# Editing a nanobody against a DUF1311 domain-containing protein

Target, a DUF1311 domain-containing protein from Euryhalocaulis: MIEILALVLLIGGESQSGYDTLKTPSGADRTALADCLSAAREEGDAWQSCAGVVSDPCMDKPEGYTTVGMVACQARETALWDGYLNAWYRDARAALPGKTADDLRDVQRYWIEYRDAKCALPYAVFEGGTMAQPVAAGCMLEETASRALDLAGIVEMAGGDVEF

Starting binder, a 114-residue nanobody: QVQLVESGGGLVQVGGSLRLSCVVSGSKHAILSMGWYRQAPGKRREMVADIAPDGDAEYAGSVKGRFTISRDNAKKTSYLQMNNVKPEDTGVYYCRLIARETYWGQGTQVTVSS

Folding the sequences together gives this model.
């Protein structure tokens, strides 16, 4: 608590810059995820298997192997899935009749509430311990990837094309 | 497949020491949390110790000061050093891993005798 705040203040610029860099996906990361999804589609594999393709190598590095680093590494990939999620949500709404598009918006709001509640559970389970943070970040990654892929399925059902 | 191999359990005298090990193999994904839990006959499984990736550890009040958890991230191994054991420490000790999913070891029996 005090030490965390003091650490941020003492090395705030470098700590903030290093953390911000680690959690920010690169063009290479974008390509790695897109290539994984393209290969999975071509081979008939589950697209969900691509969750982890950016975060796992990130967490294998020394800077990613800490509690804060693992949170950052998982947020790094979650940002890519969030990009797909938002794009495919828009595509799905555009491909659906107005009332059905409104229903999808309602479903999306329920999903956000579910995700937030589910991914808060590690903090209750660990009673605020530091291992709750990387577990909660992993929950966010998995939920965001899963929902993005659900939305991709809706785009396909509605006759649209899914692009990576 | 993810496998957790526990070792080091057995019989130990009151006041003695024992060291448990849990080696993880087959995990494709980074290990987010490692821990040790125990279950005495007729009781719920309870947390003994949990350890974060950077070594921060949390302990049940009943073992604090006597038990130490550690992890070797390169070897994907956790250790539970049990010192000054008491009869109430008797039970089956389970290694627990959180990566993509939660995994449990088969359990290893620890019996504290007078």
């Amino acid at each position: 608590m005090i030490e965390i705040l003091a650490l941020v203040l003492l090395i705030g610029g470098e700590s903030q810059s290093g953390y911000d860099t680690l959690k920010t996906p690169s063009g290479a990361d974008r390509t790695a995820l897109a290539d994984c999804l393209s290969a999975a589609r071509e081979e008939g594999d589950a697209w969900q298997s691509c969750a982890g393709v950016v975060s796992d190598p990130c967490m294998d590095k020394p800077e990613g192997y800490t509690t804060v680093g693992m949170v950052a590494c998982q947020a790094r990939e979650t940002a890519l899935w969030d990009g797909y999620l938002n794009a495919w949500y828009r595509d799905a709404r555009a491909a659906l009749p107005g009332k059905t598009a409104d229903d999808l918006r309602d479903v999306q709001r329920y999903w956000i509430e579910y995700r937030d509640a589910k991914c808060a559970l590690p903090y209750a389970v660990f009673e605020g311990g530091t291992m709750a943070q990387p577990v909660a970040a992993g929950c966010m990654l998995e939920e965001t990837a899963s929902r993005a892929l659900d939305l991709a399925g809706i785009v396909e059902m509605a006759g649209g094309d899914v692009e990576f | 497949q993810v496998q957790l191999v526990e070792s080091g359990g057995g019989l130990v005298q009151v006041g003695g020491s024992l060291r448990l090990s849990c080696v993880v193999s087959g995990s494709k994904h980074a290990i987010l949390s490692m821990g040790w839990y125990r279950q005495a006959p007729g009781k719920r499984r309870e947390m003994v110790a949990d350890i974060a990736p950077d070594g921060d550890a949390e302990y049940a009040g009943s073992v604090k000061g006597r038990f130490t958890i550690s992890r070797d991230n390169a070897k994907k191994t956790s250790y539970l050093q049990m010192n000054n054991v008491k009869p109430e420490d008797t039970g089956v000790y389970y290694c627990r891993l959180i990566a993509r999913e939660t995994y449990w070891g088969q359990g290893t029996q620890v019996t504290v005798s007078s």

The site is largely helical. The binder's CDR1 lies against target Asp56, Met59 and Pro134, CDR2 against target Thr66, Thr67, Met70 and Met131, and CDR3 against target Ala51, Phe126, Val135 and Glu142. Numbering runs sequentially along each chain and follows no antibody scheme.

All structures and outcomes here are computed, not measured. Each variant is made from, and compared with, the best design so far, called the current lead.

## Variant 1

Q: Does Ala52→Ile in the binder's CDR2 damage the interface?

A: No, it is predicted to benefit binding. Alanine touches target Met131, whereas isoleucine rests on Met70. Binder Leu32 also gains target Met59, Met70 and Met131 while leaving Val135, and binder Asp50 loses target Phe126 and Met131. A larger nonpolar side chain plausibly suits this methionine-rich surface. The edit is carried forward.

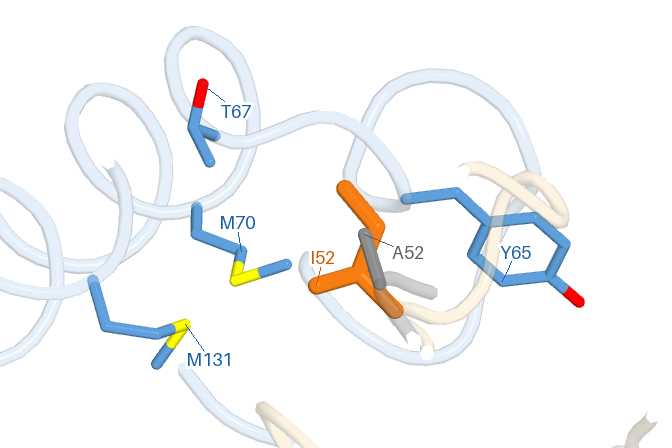
Ala52→Ile near target Tyr65, Thr67, Met70 and Met131, with the old binder laid onto the new pose, the old side chain gray, the new one orange and target residues blue. The close-ups each come from a single predicted structure, whose polar contacts are dashed; only those that persist from model to model count as bonds in the text.

## Variant 2

Q: What would you expect from Pro53→Met in the binder's CDR2?

A: Expect much weaker binding. Proline sits against target Tyr65, but with methionine the binder cannot be placed reliably, so there are no new contacts to interpret. Proline restricts the backbone, and the loop may depend on that restraint. Pro53 stays.

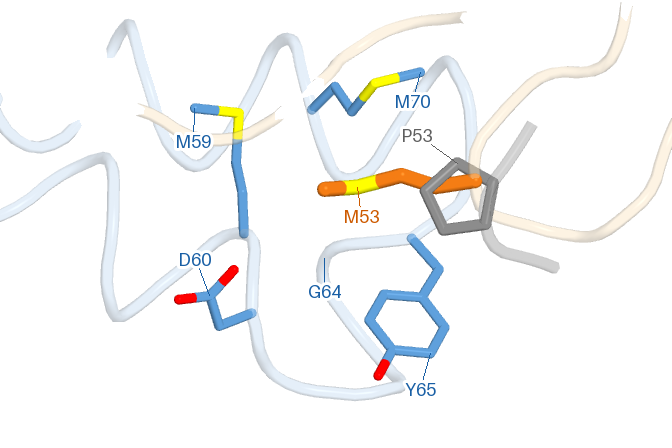
Pro53→Met with target Met59, Asp60, Gly64, Tyr65 and Met70.

## Variant 3

Q: Is binding increased, decreased or unchanged by Pro53→Tyr in the binder?

A: Sharply decreased, in the prediction. Tyrosine keeps proline's contact with target Tyr65 and adds Thr66 and Thr67. Its neighbours shift too: binder Ile52 gains target Thr67 and Met131, while binder Leu32 loses Met131 and binder Asp54 loses Tyr65. The added contacts apparently cannot replace proline's shape, and the edit is dropped.

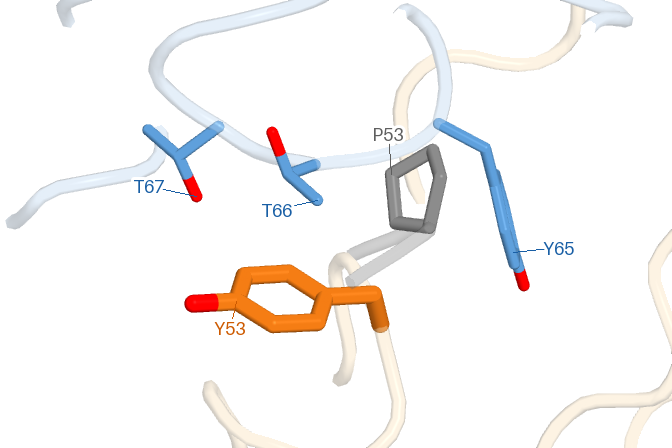
Pro53→Tyr with target Tyr65, Thr66 and Thr67, the old binder overlaid on the new pose.

## Variant 4

Q: Would Asp54→Asn in CDR2 make this binder worse or better?

A: Better, as modelled. Aspartate touches target Tyr65 and Thr66, and asparagine keeps only Tyr65, so extra packing does not explain the gain. The two side chains are similar in size, but a neutral amide may be easier to shield from water beside these uncharged residues. Asn54 joins Ile52 in the current lead.

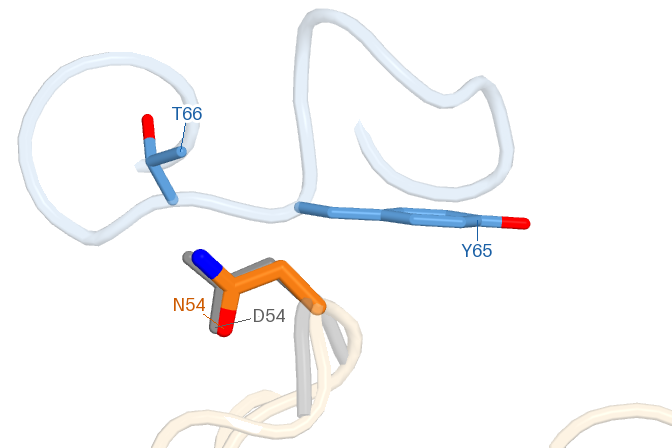
Asp54→Asn beside target Tyr65 and Thr66.

## Variant 5

Q: Does Pro53→His in the binder harm the interface?

A: Yes, predicted binding suffers badly. In the current lead, proline nestles against target Tyr65 and Met70. Histidine yields no dependable bound structure. Its polar ring and freer backbone may both be a poor match for this spot, and Pro53 is retained.

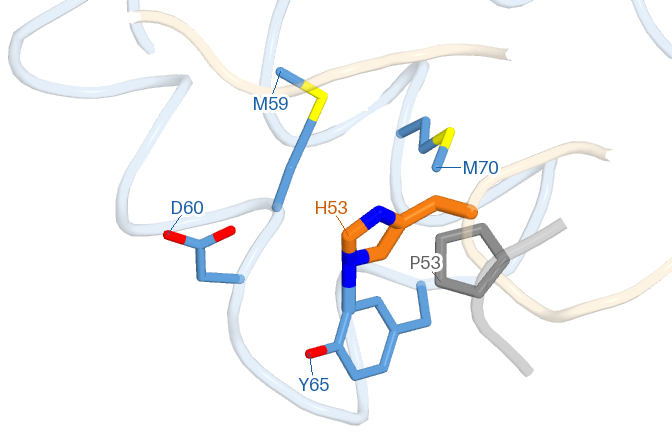
Pro53→His with target Met59, Asp60, Tyr65 and Met70.

## Variant 6

Q: What would you expect if Ile52→Ala were applied to the binder?

A: Expect far weaker binding. Restoring the starting alanine, now alongside Asn54, removes the bulk that meets target Met70, and the binder's placement becomes uncertain. This supports the idea that isoleucine helps seat CDR2. Ile52 stays.

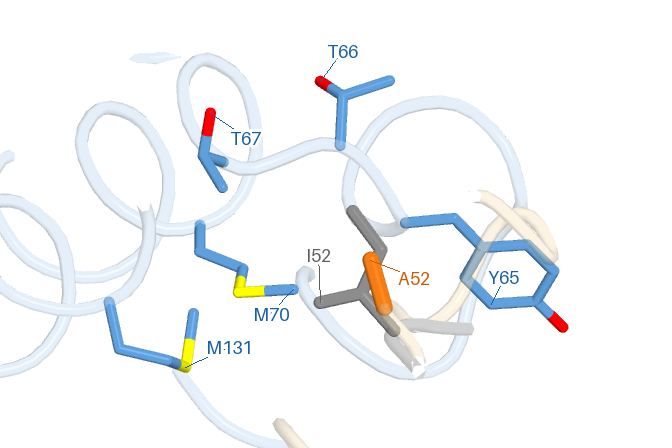
Ile52→Ala laid onto the earlier design's pose, with target Tyr65, Thr66, Thr67, Met70 and Met131.

## Variant 7

Q: How would you classify binding after Glu58→Asn in the binder's CDR2: increased, decreased or unchanged?

A: Predicted to be roughly unchanged. Glutamate only grazes target Thr130, and asparagine has no consistent partner. The position seems too peripheral in this design for the lost charge and length to matter. The current lead keeps Glu58.

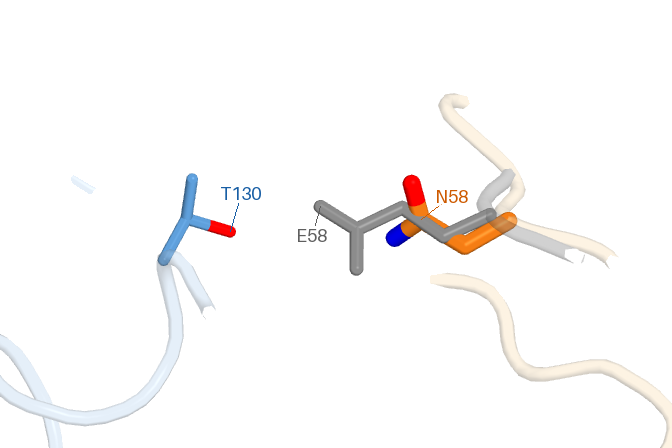
Glu58→Asn near target Thr130.

## Variant 8

Q: Would Asn54→Pro make the binder worse or better?

A: Much worse, by prediction. Asparagine lies against target Tyr65, while proline meets Thr66 instead. Binder Ile52 moves from target Met70 to Met131, and the binder's framework Asn73 gains a hydrogen bond to target Tyr65. Proline has no backbone NH to donate, and a second one in a row may distort the turn. Asn54 remains.

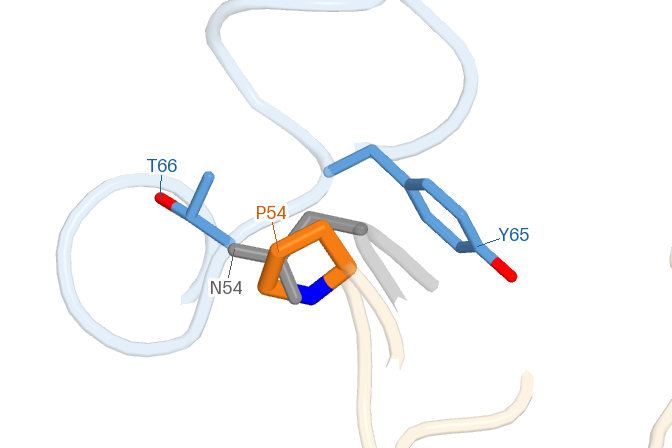
Asn54→Pro beside target Tyr65 and Thr66.

## Variant 9

Q: Does Arg100→Asn in the binder's CDR3 damage the interface?

A: Yes, binding is expected to suffer greatly. Arginine forms a salt bridge with target Glu142 and a hydrogen bond to the backbone of target Ala51, packing against both. Asparagine merely brushes Glu142. It probably lacks both the reach and the positive charge that this spot calls for, so Arg100 stays.

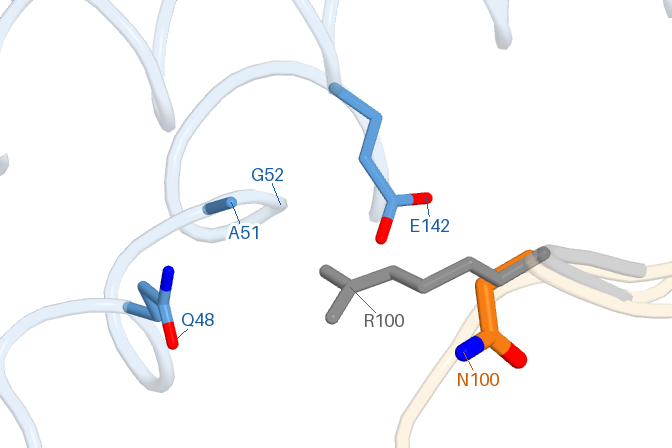
Arg100→Asn with target Gln48, Ala51, Gly52 and Glu142.

## Variant 10

Q: What should you expect from Ile52→Lys in the binder?

A: Expect weaker binding. Lysine keeps the contact with target Met70, adds Thr130 and Met131, and hydrogen-bonds to Thr130, so the contacts alone do not explain the decline. Placing a charge among methionines may cost more than the new bond returns. The edit is set aside.

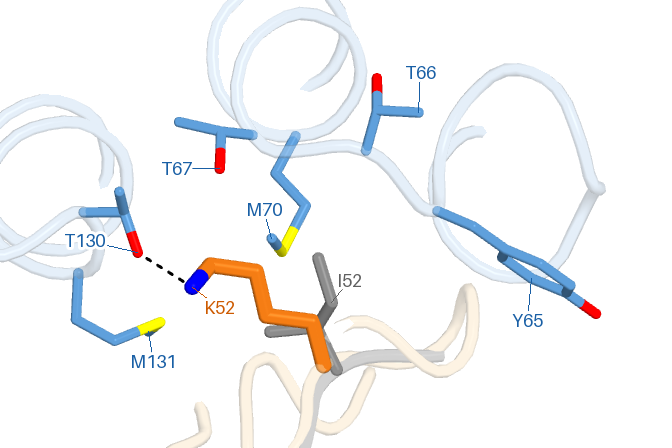
Ile52→Lys with target Tyr65, Thr66, Thr67, Met70, Thr130 and Met131.

## Variant 11

Q: Does Leu32→Asn in the binder's CDR1 leave binding increased, decreased or unchanged?

A: Greatly decreased, as computed. Leucine covers a nonpolar patch formed by target Met59, Met70 and Pro134. With asparagine, no trustworthy arrangement of the complex emerges. A small polar amide is presumably a poor substitute for hydrocarbon here. Leu32 is kept.

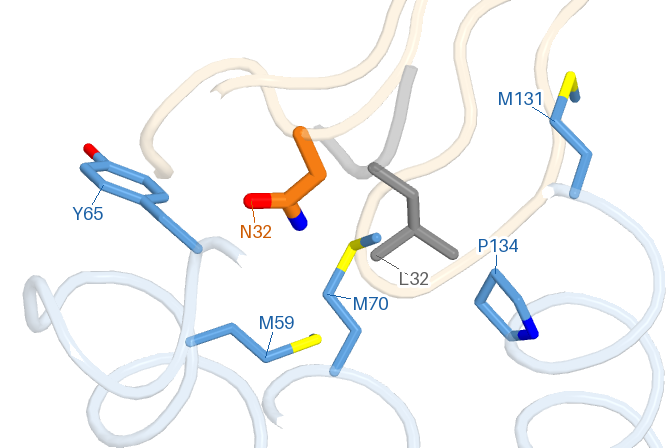
Leu32→Asn with target Met59, Tyr65, Met70, Met131 and Pro134.

## Variant 12

Q: Hypothetically, would Ala30→Asn in CDR1 make the binder worse or better?

A: Far worse, according to the prediction. Both residues touch target Asp56 and Met59 and make a backbone hydrogen bond to Asp56. Asparagine even adds a hydrogen bond to target Asp60. The contacts leave the loss unexplained, though crowding or partial burial of the amide could contribute. Ala30 stays.

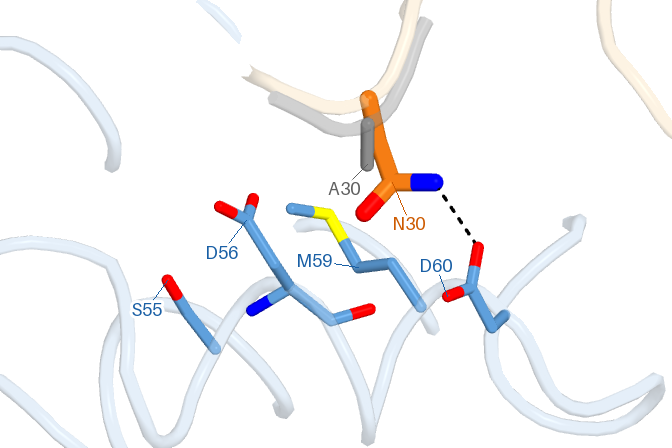
Ala30→Asn with target Ser55, Asp56, Met59 and Asp60.

## Variant 13

Q: Does Ile98→Phe in the binder's CDR3 harm the interface?

A: Yes, modelled binding suffers. Isoleucine fits against target Phe126 and Met131, whereas phenylalanine gives up both for target Val135. Both side chains are nonpolar, so shape is the likelier cause: a broad, flat ring may not fit where a compact branch does. Ile98 remains.

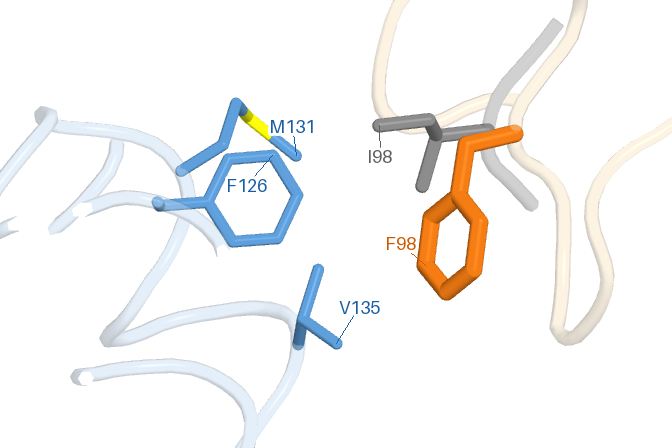
Ile98→Phe with target Phe126, Met131 and Val135.

## Variant 14

Q: What would you expect if the binder carried Pro53→Trp?

A: Expect much weaker binding. Beyond proline's partners, target Tyr65 and Met70, tryptophan reaches Thr66, Thr67, Thr130, Met131 and Pro134. However, binder Ala30 loses its backbone hydrogen bond to target Asp56, binder Leu32 leaves target Met59, and binder Ile52 trades target Met70 for Met131. The large ring appears to win its contacts by displacing more useful ones. The edit is dropped.

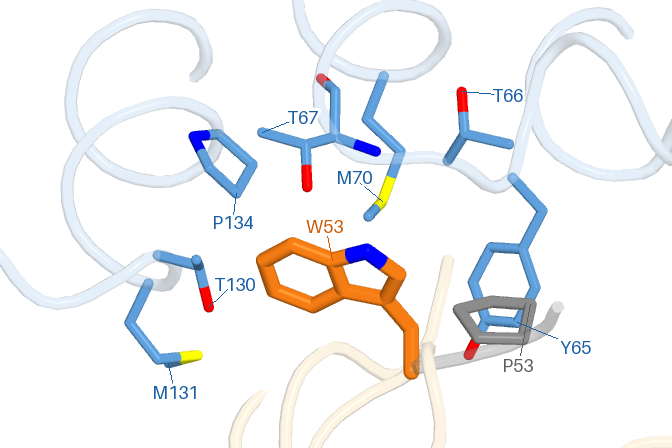
Pro53→Trp with target Tyr65, Thr66, Thr67, Met70, Thr130, Met131 and Pro134.

## Variant 15

Q: Is binding increased, decreased or unchanged with Pro53→Val in the binder?

A: Predicted to be strongly decreased. Valine holds on to target Tyr65 but loses Met70. Since valine is nonpolar and close to proline in size, the result suggests that the ring itself, with its backbone restraint, is what counts. Pro53 stays.

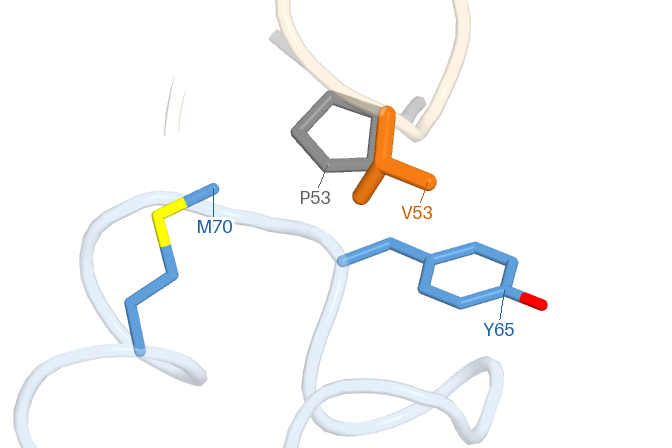
Pro53→Val beside target Tyr65 and Met70.

## Variant 16

Q: Would Ser33→Ile in CDR1 make the binder worse or better?

A: Better, in the prediction. Serine touches only target Met131, while isoleucine spans Met131 and Phe126. Binder Asp50, Ile52 and Glu58 also come into contact with target Met131, although binder Ile98 loses it. Replacing a small hydroxyl side chain with branched hydrocarbon probably covers this nonpolar patch more fully. Ile33 joins Ile52 and Asn54 in the current lead.

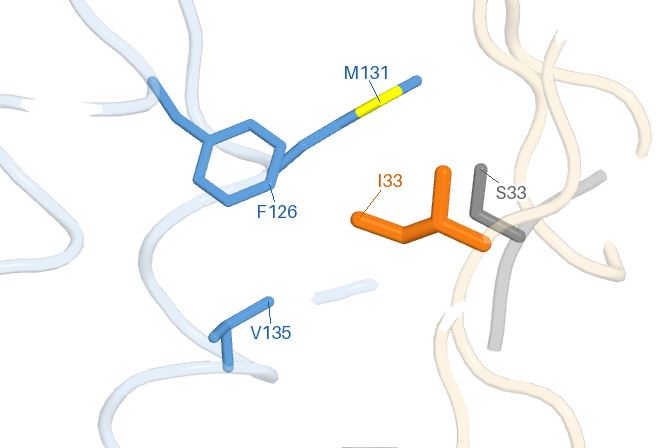
Ser33→Ile with target Phe126, Met131 and Val135.

## Variant 17

Q: Does Ile51→Leu in the binder's CDR2 damage the interface?

A: Yes, binding is predicted to suffer. Either residue makes only glancing contact with target Met131, so the effect is probably indirect. Binder Ile52 gains target Thr67 while binder Ile98 loses target Phe126, which suggests that the altered branching shifts how the loops sit. Ile51 is retained.

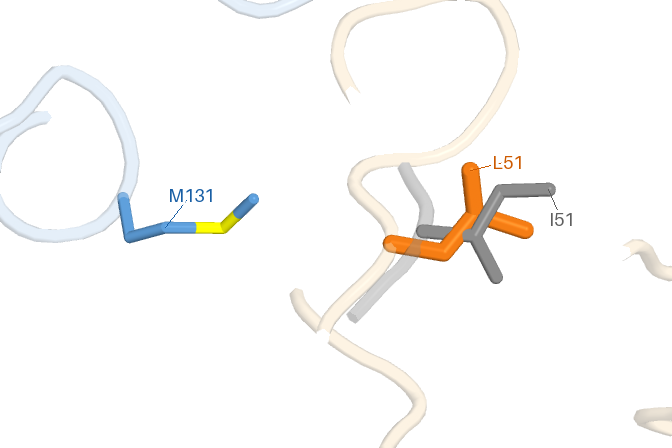
Ile51→Leu near target Met131.

## The final design

The best design combines Ser33→Ile, Ala52→Ile and Asp54→Asn. It is predicted to bind far better than the starting binder, and its interface is modelled with confidence.

Final sequence: QVQLVESGGGLVQVGGSLRLSCVVSGSKHAILIMGWYRQAPGKRREMVADIIPNGDAEYAGSVKGRFTISRDNAKKTSYLQMNNVKPEDTGVYYCRLIARETYWGQGTQVTVSS

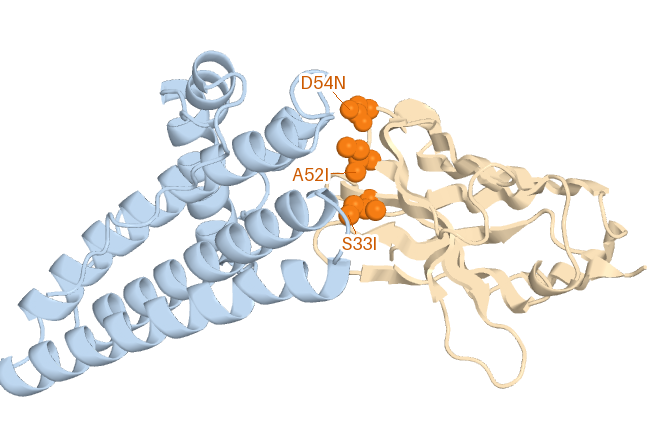
The whole final complex, with the target pale blue, the binder pale orange and the side chains that differ from the start as orange spheres.

## What this target wants from a binder

The predictions favor branched, nonpolar side chains at the centre of the interface. Binder Leu32 covers target Met59, Met70 and Pro134, and binder Ile52 meets target Thr66, Met70 and Met131. Binder Ile33 and Ile98 share target Phe126 and reach Met131 and Val135, respectively.

In the binder's CDR2, they favor isoleucine at 51, proline at 53 and neutral asparagine at 54, whose backbone hydrogen-bonds to that of target Tyr65 in the final model. Polar anchors complete the site. Binder His29 and the backbone of the small Ala30 bond to target Asp56, while the long, positive Arg100 engages target Glu142 and Ala51. Binder position 58 appears more forgiving, at least of asparagine.

The predictions disfavor replacing binder Pro53, adding a proline at 54, putting asparagine at 30, 32 or 100, shrinking or charging position 52, and placing phenylalanine at 98. Extra contacts alone are a poor guide, since several variants gain them and are still predicted to bind more weakly.